Scientist: How does a small helical binder grip a site where bulky tryptophans and a methionine sit beside loops rich in serine and glycine? It faces both greasy side chains and polar backbone.

The target is a flavodoxin-like domain-containing protein: MSNKLVAYFSASGVTAKVAETLAEAIGADIFEIEPKVPYTEADLNWMDKKARSTIEMNDPASRPEIAVKRDNMKDYDTIFVGFPIWWYVAPTIINTFLESYDLTGKTIIPFATSGGSGIGKTNERLAPSCKGAKLMDGKVFKSSVGHQELAAWVEGLGL

The starting design is a 70-residue minibinder: QNILKEGIRILRIFERLFEKYGYSEKLTKAFRDFVIEMVDYIEKKGLEESEDAKEFKRIAKKIRRKQFKD

A model of the two together, with the target as the first chain:
């Protein structure tokens, strides 16, 4: 029974691929943070003032709903949380996920996908949703990241 | 339409800044907000089919593709 969970949100499958590789590399269980209402292509049009993702990311208090809650969260002492970088930070559905559980005593480790930006102010935006947990520094990976690099990264965290 | 041509010039400056110095939260937010307001202007003026508007959106997408995947 793994004491590690890889939880992730992915809009286009890029983050999903990295999350799957990470879970395999470290023997973790995996969970998709699936929006209750899926994002359409129009919802993801970042240039549109009226697009759902634009509205959500301009409201740091937004909390998009998640389709399925995981039942056995108490079994994990370490949760890796994966997402694409949206506008320099995590999508607010990640805050929905973190706020859905009692995280007291757990270690939370962000990981993200992006074409070139760093993880930015993501920890600052996630910290209020991580009460009682240790929120570690996260890392950004390219979509092509492999098993060996991810395993080495996790080994270096000193968990 | 001078405002769209100036907008394209500004996108090229953002591109150079990101290529040379990398990304920051403030520069990324400034780029995003600028593009959103220019696209709103294009829509309000009915300029979607102009060549300058198409060029503006094309360059903005190129810069975004390098910065924000997924």
């Amino acid at each position: 029974m793994s004491n590690k969970l890889v939880a992730y949100f992915s809009a286009s499958g890029v983050t999903a691929k990295v999350a799957e590789t990470l879970a395999e590399a470290i023997g973790a269980d995996i969970f998709e943070i699936e929006p209750k209402v899926p994002y359409t292509e129009a919802d993801l049009n970042w240039m549109d003032k009226k697009a759902r993702s634009t509205i959500e990311m301009n409201d740091p208090a937004s909390r998009p709903e998640i389709a399925v809650k995981r039942d056995n969260m108490k079994d994990y002492d370490t949760i890796f949380v994966g997402f694409p970088i949206w506008w320099y930070v995590a999508p607010t559905i990640i805050n929905t996920f973190l706020e859905s559980y009692d995280l007291t005593g757990k270690t939370i480790i962000p990981f993200a996908t992006s074409g070139g930006s760093g993880i930015g102010k993501t920890n600052e935006r996630l910290a209020p949703s991580c009460k009682g947990a240790k929120l570690m520094d996260g890392k950004v990976f390219k979509s092509s990241v492999g098993h060996q690099e991810l395993a080495a990264w996790v080994e270096g965290l000193g968990l | 339409q001078n405002i769209l041509k100036e907008g394209i010039r500004i996108l090229r400056i953002f591109e150079r800044l990101f290529e040379k110095y990398g990304y920051s939260e403030k520069l990324t937010k400034a780029f995003r907000d600028f593009v959103i307001e220019m696209v709103d202007y294009i829509e309000k003026k009915g300029l979607e089919e102009s060549e300058d508007a198409k060029e503006f959106k094309r360059i903005a997408k190129k810069i975004r593709r390098k910065q924000f995947k997924d």

Colleague: Every structure and binding outcome here is a computational prediction, and none comes from an assay. Initially, the binder's second and third helices lie against target W46, M47 and W87, while its tail reaches toward target S12 and G115. Each mutant is compared with the baseline, the best design so far.

Scientist: What's the effect of R to H at position 64 together with F to E at position 68?

Colleague: Positive, in the prediction, and both carry forward. Position 64, in the third helix, stays against target W46. In the tail, F68 rests on target W87, whereas E68 hydrogen-bonds to that residue's backbone and touches target I85 and W86. The new bond may help, but this mutant cannot separate the two mutations.

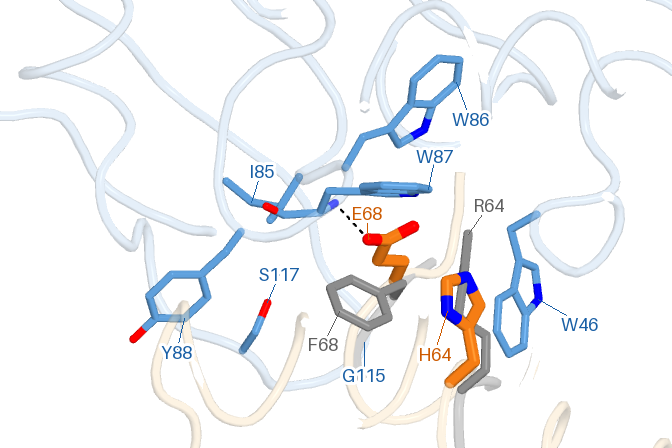
R to H at 64 and F to E at 68 near target W46, W86 and W87, with old side chains gray, new ones orange and target residues blue. Each close-up shows one of several predicted models, with close polar atoms joined by dashes; some don't hold up in repeat predictions, and the text doesn't count them.

Scientist: Choose a label for D to N at position 70: beneficial, detrimental or neutral.

Colleague: Beneficial, as modelled, so N70 joins the baseline. This last binder residue gives up hydrogen bonds to target S10, A11 and T15, while still bonding with S12 and W86. Fewer bonds hardly explain a gain, though a neutral amide may cost less to withdraw from water than a carboxylate.

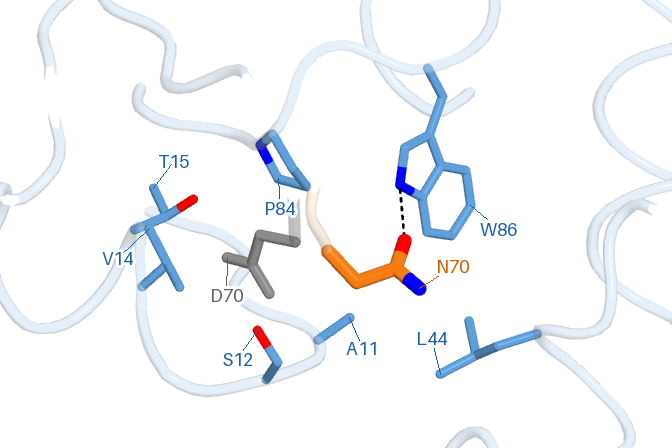
D to N at 70, with target A11, S12, T15 and W86.

Scientist: With R to K at position 32 and H to Q at position 64, is binding increased, decreased or unchanged?

Colleague: Predicted binding is greatly decreased, and neither is kept. Both positions still touch target W46, and position 32, in the second helix, still meets target W87. However, binder A60 leaves W46, and binder Q67 loses backbone bonds to target G115 and S117, suggesting a disturbance along the third helix.

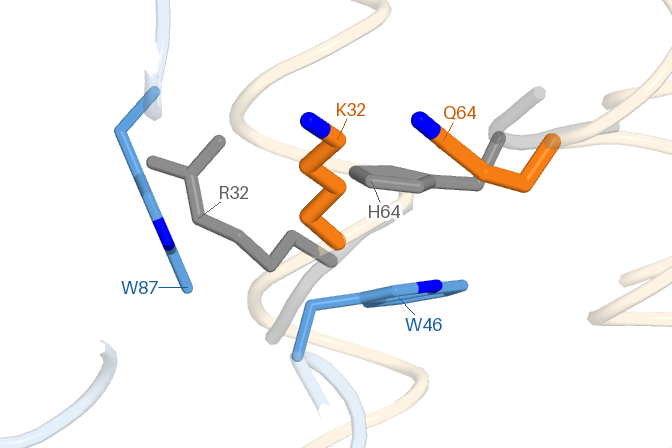
R to K at 32 and H to Q at 64, with target W46 and W87.

Scientist: How do E to R at position 25 and Q to E at position 67 alter the interaction?

Colleague: The computed interaction is sharply diminished, so the baseline stands. In the second helix, R25 keeps target Y88 but loses K121, plausibly through charge repulsion. In the third, E67 retains only part of the backbone pairing with target G115 to S117. The binder also shifts, and its E68 loses the bond to target W87.

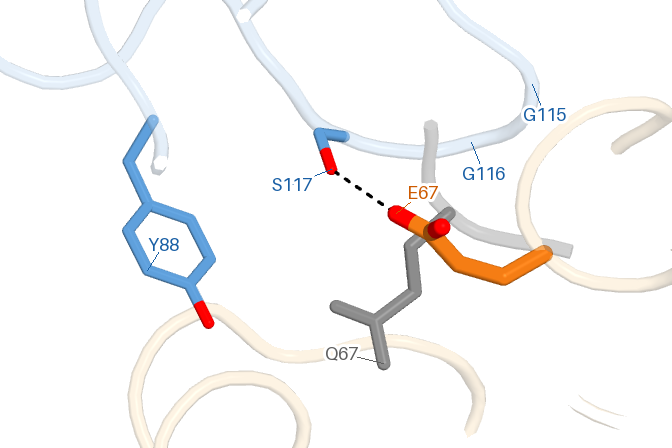
Q to E at 67, with target Y88, G115, G116 and S117.

Scientist: What verdict would you give K to E at position 61?

Colleague: Favourable; predicted binding goes up, and E61 is kept. The lysine, in the third helix, only grazes target W46. Glutamate hydrogen-bonds to it and lies against target M47, which binder A60 now reaches too. A carboxylate can accept a bond from tryptophan's ring NH, which may explain the gain.

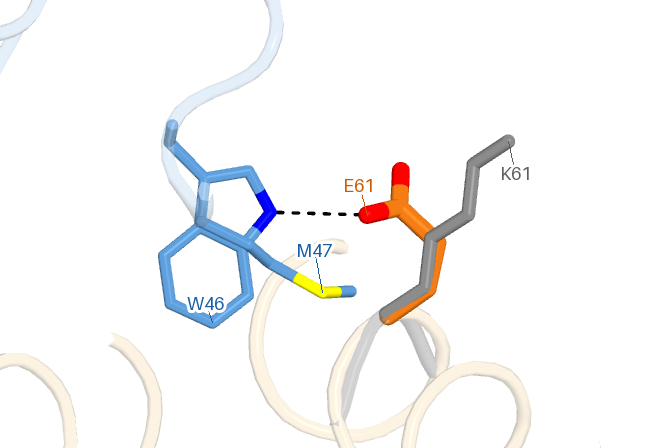
K to E at 61, with target W46 and M47.

Scientist: In which direction do F to I at position 31 and V to M at position 35 push binding?

Colleague: Steeply downward in the model, so both are dropped. In the second helix, F31 covers target W46, and V35 touches both W46 and M47. I31 has no stable contact, M35 reaches only W46, and binder A60 loses both partners. The fit seems to need shape as well as hydrophobicity.

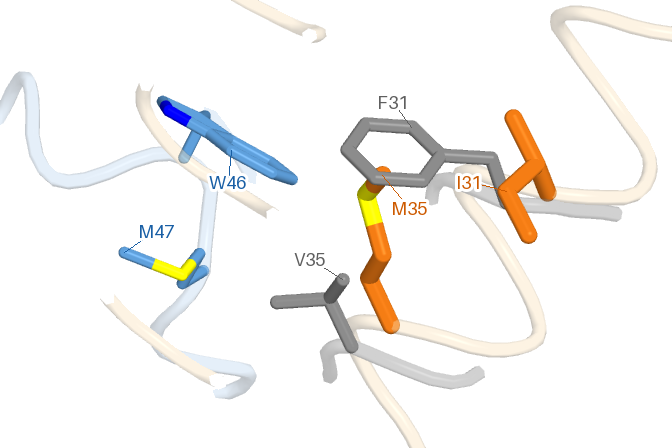
F to I at 31 and V to M at 35, with target W46 and M47.

Scientist: What's the effect of R to K at position 32 alone?

Colleague: Neutral, or nearly so, by prediction; R32 stays. Either long, positive side chain lies against target W46 and W87. That points to Q64 as the likelier cause of the earlier paired loss, although the baseline has since changed.

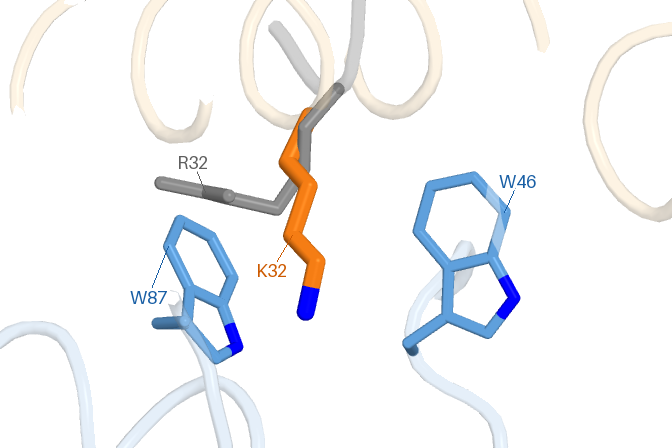
R to K at 32, with target W46 and W87.

Scientist: Which label fits V to A at position 39 with K to R at position 57?

Colleague: Strongly detrimental, as computed, and neither is retained. These positions, on the second and third helices, touch target M47 before and after, so the contacts don't explain the loss. Alanine may cover the methionine less fully, but arginine could also be responsible.

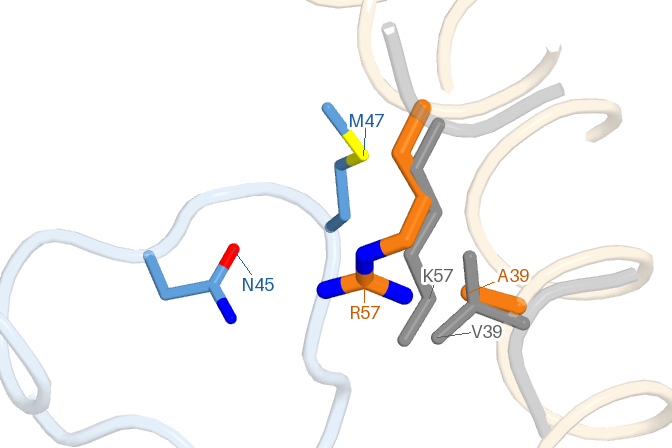
V to A at 39 and K to R at 57, with target N45 and M47.

Scientist: How would you classify binding after S to M at position 24?

Colleague: Greatly decreased in the prediction, so S24 remains. Either residue in this binder loop only brushes target Y88. Elsewhere, binder E25 loses target K121 and binder Q67 loses its bond to target G115, but other contacts form, leaving the cause unclear.

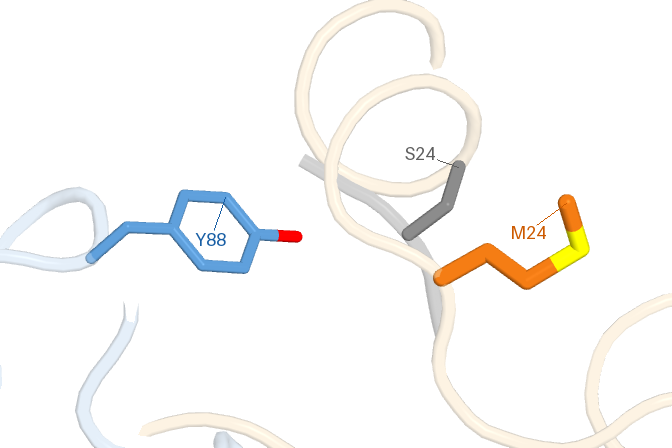
S to M at 24, with target Y88.

Scientist: How does E to F at position 68 alter the interaction?

Colleague: The modelled interaction is much diminished, and E68 stays. Restoring phenylalanine gives contact with target W87, Y88 and S117, but sacrifices the W86 contact and the bond to W87's backbone. This isolates position 68, and suggests that a hydrogen-bond acceptor suits it better than an aromatic ring.

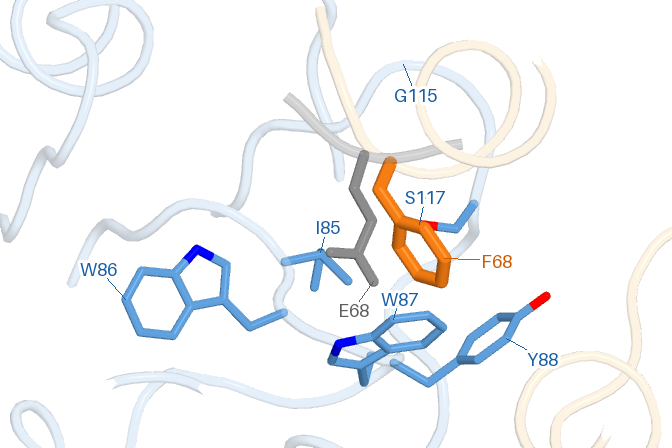
E to F at 68, with target W86, W87, Y88 and S117.

Scientist: What's your verdict on N to I at position 70?

Colleague: Unfavourable; expected binding goes down, so N70 is retained. Isoleucine still bonds to target S12 through its backbone, but loses the contact with target A11 and the hydrogen bond to W86. Its hydrocarbon side chain cannot replace that bond, which probably matters.

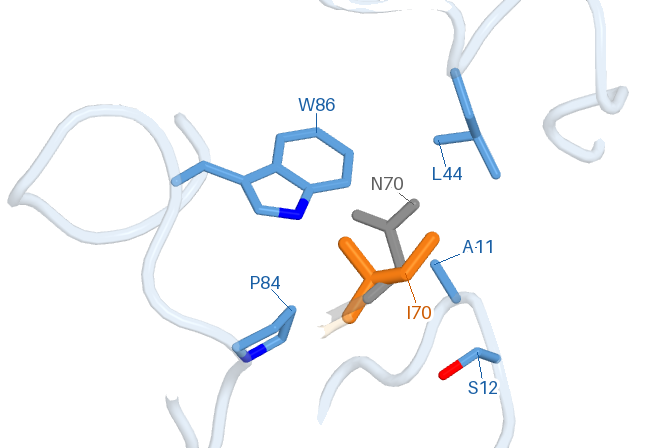
N to I at 70, with target A11, S12 and W86.

Scientist: Which way does H to L at position 64 push binding?

Colleague: Far downward, by prediction, so H64 stays. Leucine still touches target W46, but binder R32 loses that tryptophan, binder Q67 loses its bond to target G115, and binder E68 leaves target W86. Histidine's flat, polar ring may seat this region in a way that neither leucine nor glutamine does.

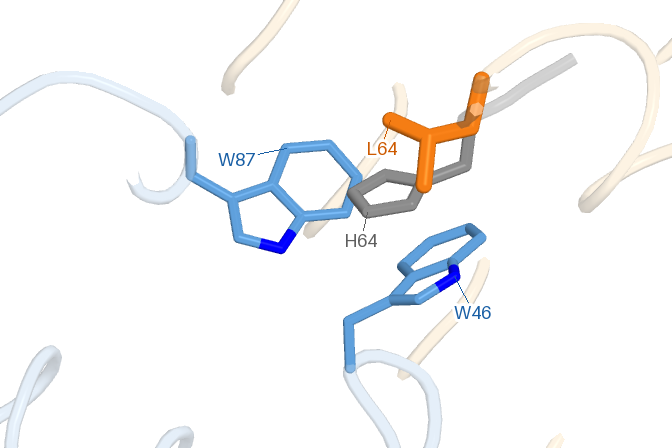
H to L at 64, with target W46 and W87.

Scientist: What's the effect of D to Y at position 40?

Colleague: Negative, as modelled, and the baseline holds. Aspartate, in the second helix, forms a salt bridge with target K49, while tyrosine merely rests against it. Binder E37 picks up a bridge to that lysine, apparently without making up the difference.

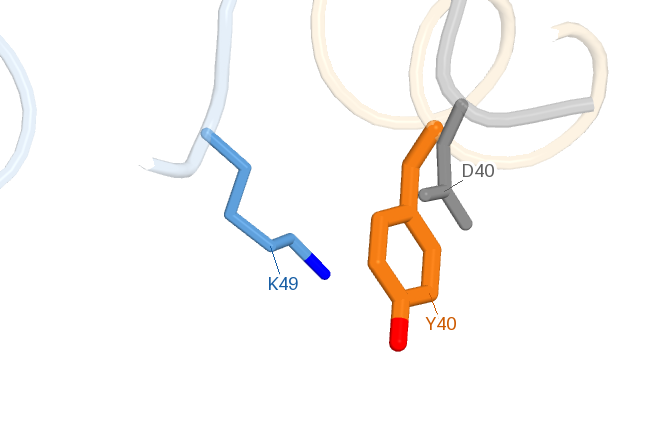
D to Y at 40, with target K49.

Scientist: Choose a label for K to I at position 69.

Colleague: Beneficial in the prediction, and I69 enters the baseline. Lysine at this tail position touches only target G115, whereas isoleucine also reaches V14 and S114. The branched hydrophobic side chain probably fills the space better, outweighing a backbone bond lost between binder N70 and target S12.

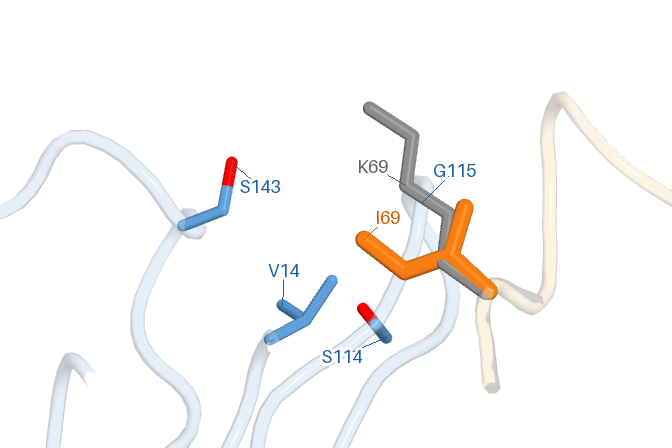
K to I at 69, with target V14, S114 and G115.

Scientist: Classify binding after T to S at position 28 with Q to N at position 67.

Colleague: Increased, as computed, and both carry forward. In the second helix, S28 keeps threonine's contact with target Y88 and adds a hydrogen bond. N67 also bonds to Y88 while preserving the backbone pairing with target G115 to S117. The smaller side chains may place their polar groups better, though neither earns the credit alone.

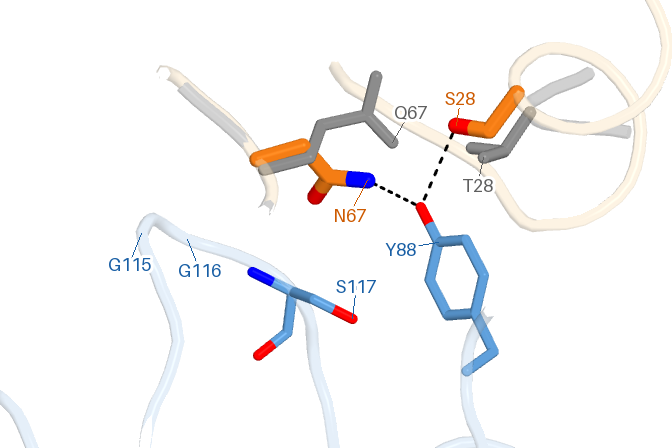
T to S at 28 and Q to N at 67, with target Y88, G115, G116 and S117.

Scientist: How do E to I at position 25 and N to Y at position 67 alter the interaction?

Colleague: The predicted interaction is severely diminished, and both are discarded. I25 still touches target Y88 but cannot form E25's salt bridge with target K121. Y67 loses asparagine's hydrogen bonds and only skims target G116. The binder shifts, perhaps because the ring is too bulky, though the lost charge may contribute.

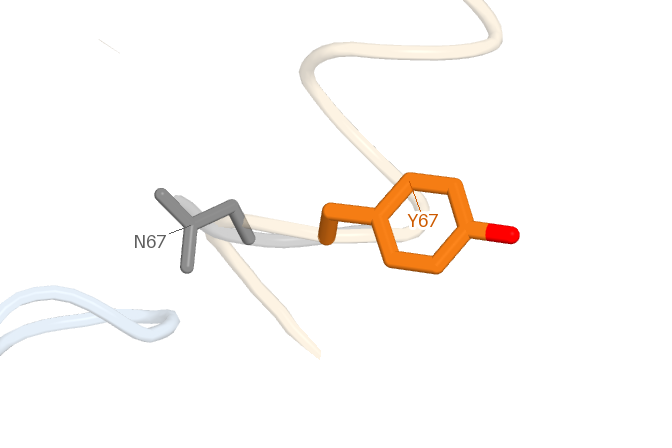
N to Y at 67, with the old binder laid onto the new pose.

Scientist: Which design comes out best overall?

Colleague: The one carrying S28, E61, H64, N67, E68, I69 and N70. It is predicted to bind far better than the start, with a confidently modelled interface.

Its sequence is: QNILKEGIRILRIFERLFEKYGYSEKLSKAFRDFVIEMVDYIEKKGLEESEDAKEFKRIAEKIHRKNEIN

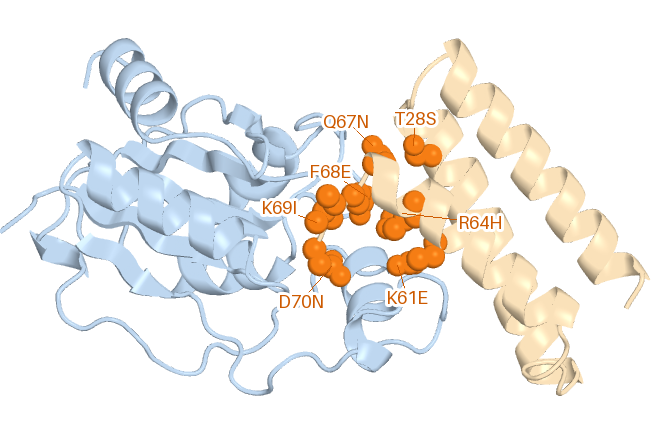
The whole final complex, with the target pale blue, the binder pale orange and side chains that differ from the start as orange spheres.

Scientist: So what does this target want from a binder?

Colleague: The predictions favour a closely fitted surface around target W46 and M47: hydrophobic binder F31, V35 and V39, histidine at 64, and a hydrogen-bond acceptor at 61. Position 32 takes arginine or lysine. They also favour acidic residues at binder 25 and 40, facing target K121 and K49, and small polar residues at 28 and 67 beside target Y88, with the backbone of 67 paired to target G115 to S117. In the tail, they prefer glutamate at 68 for target W87's backbone, a branched hydrophobe at 69 for target V14, and a neutral amide at 70 for target W86.

They argue against reshaping the hydrophobic patch, putting methionine at 24, or trading the polar side chains at 40, 64, 68 and 70 for greasy or bulky ones. The same probably holds at 25 and 67, which change only in paired mutations. Even beside the target's aromatic rings, a well-placed polar group often fares better in the model than added hydrocarbon.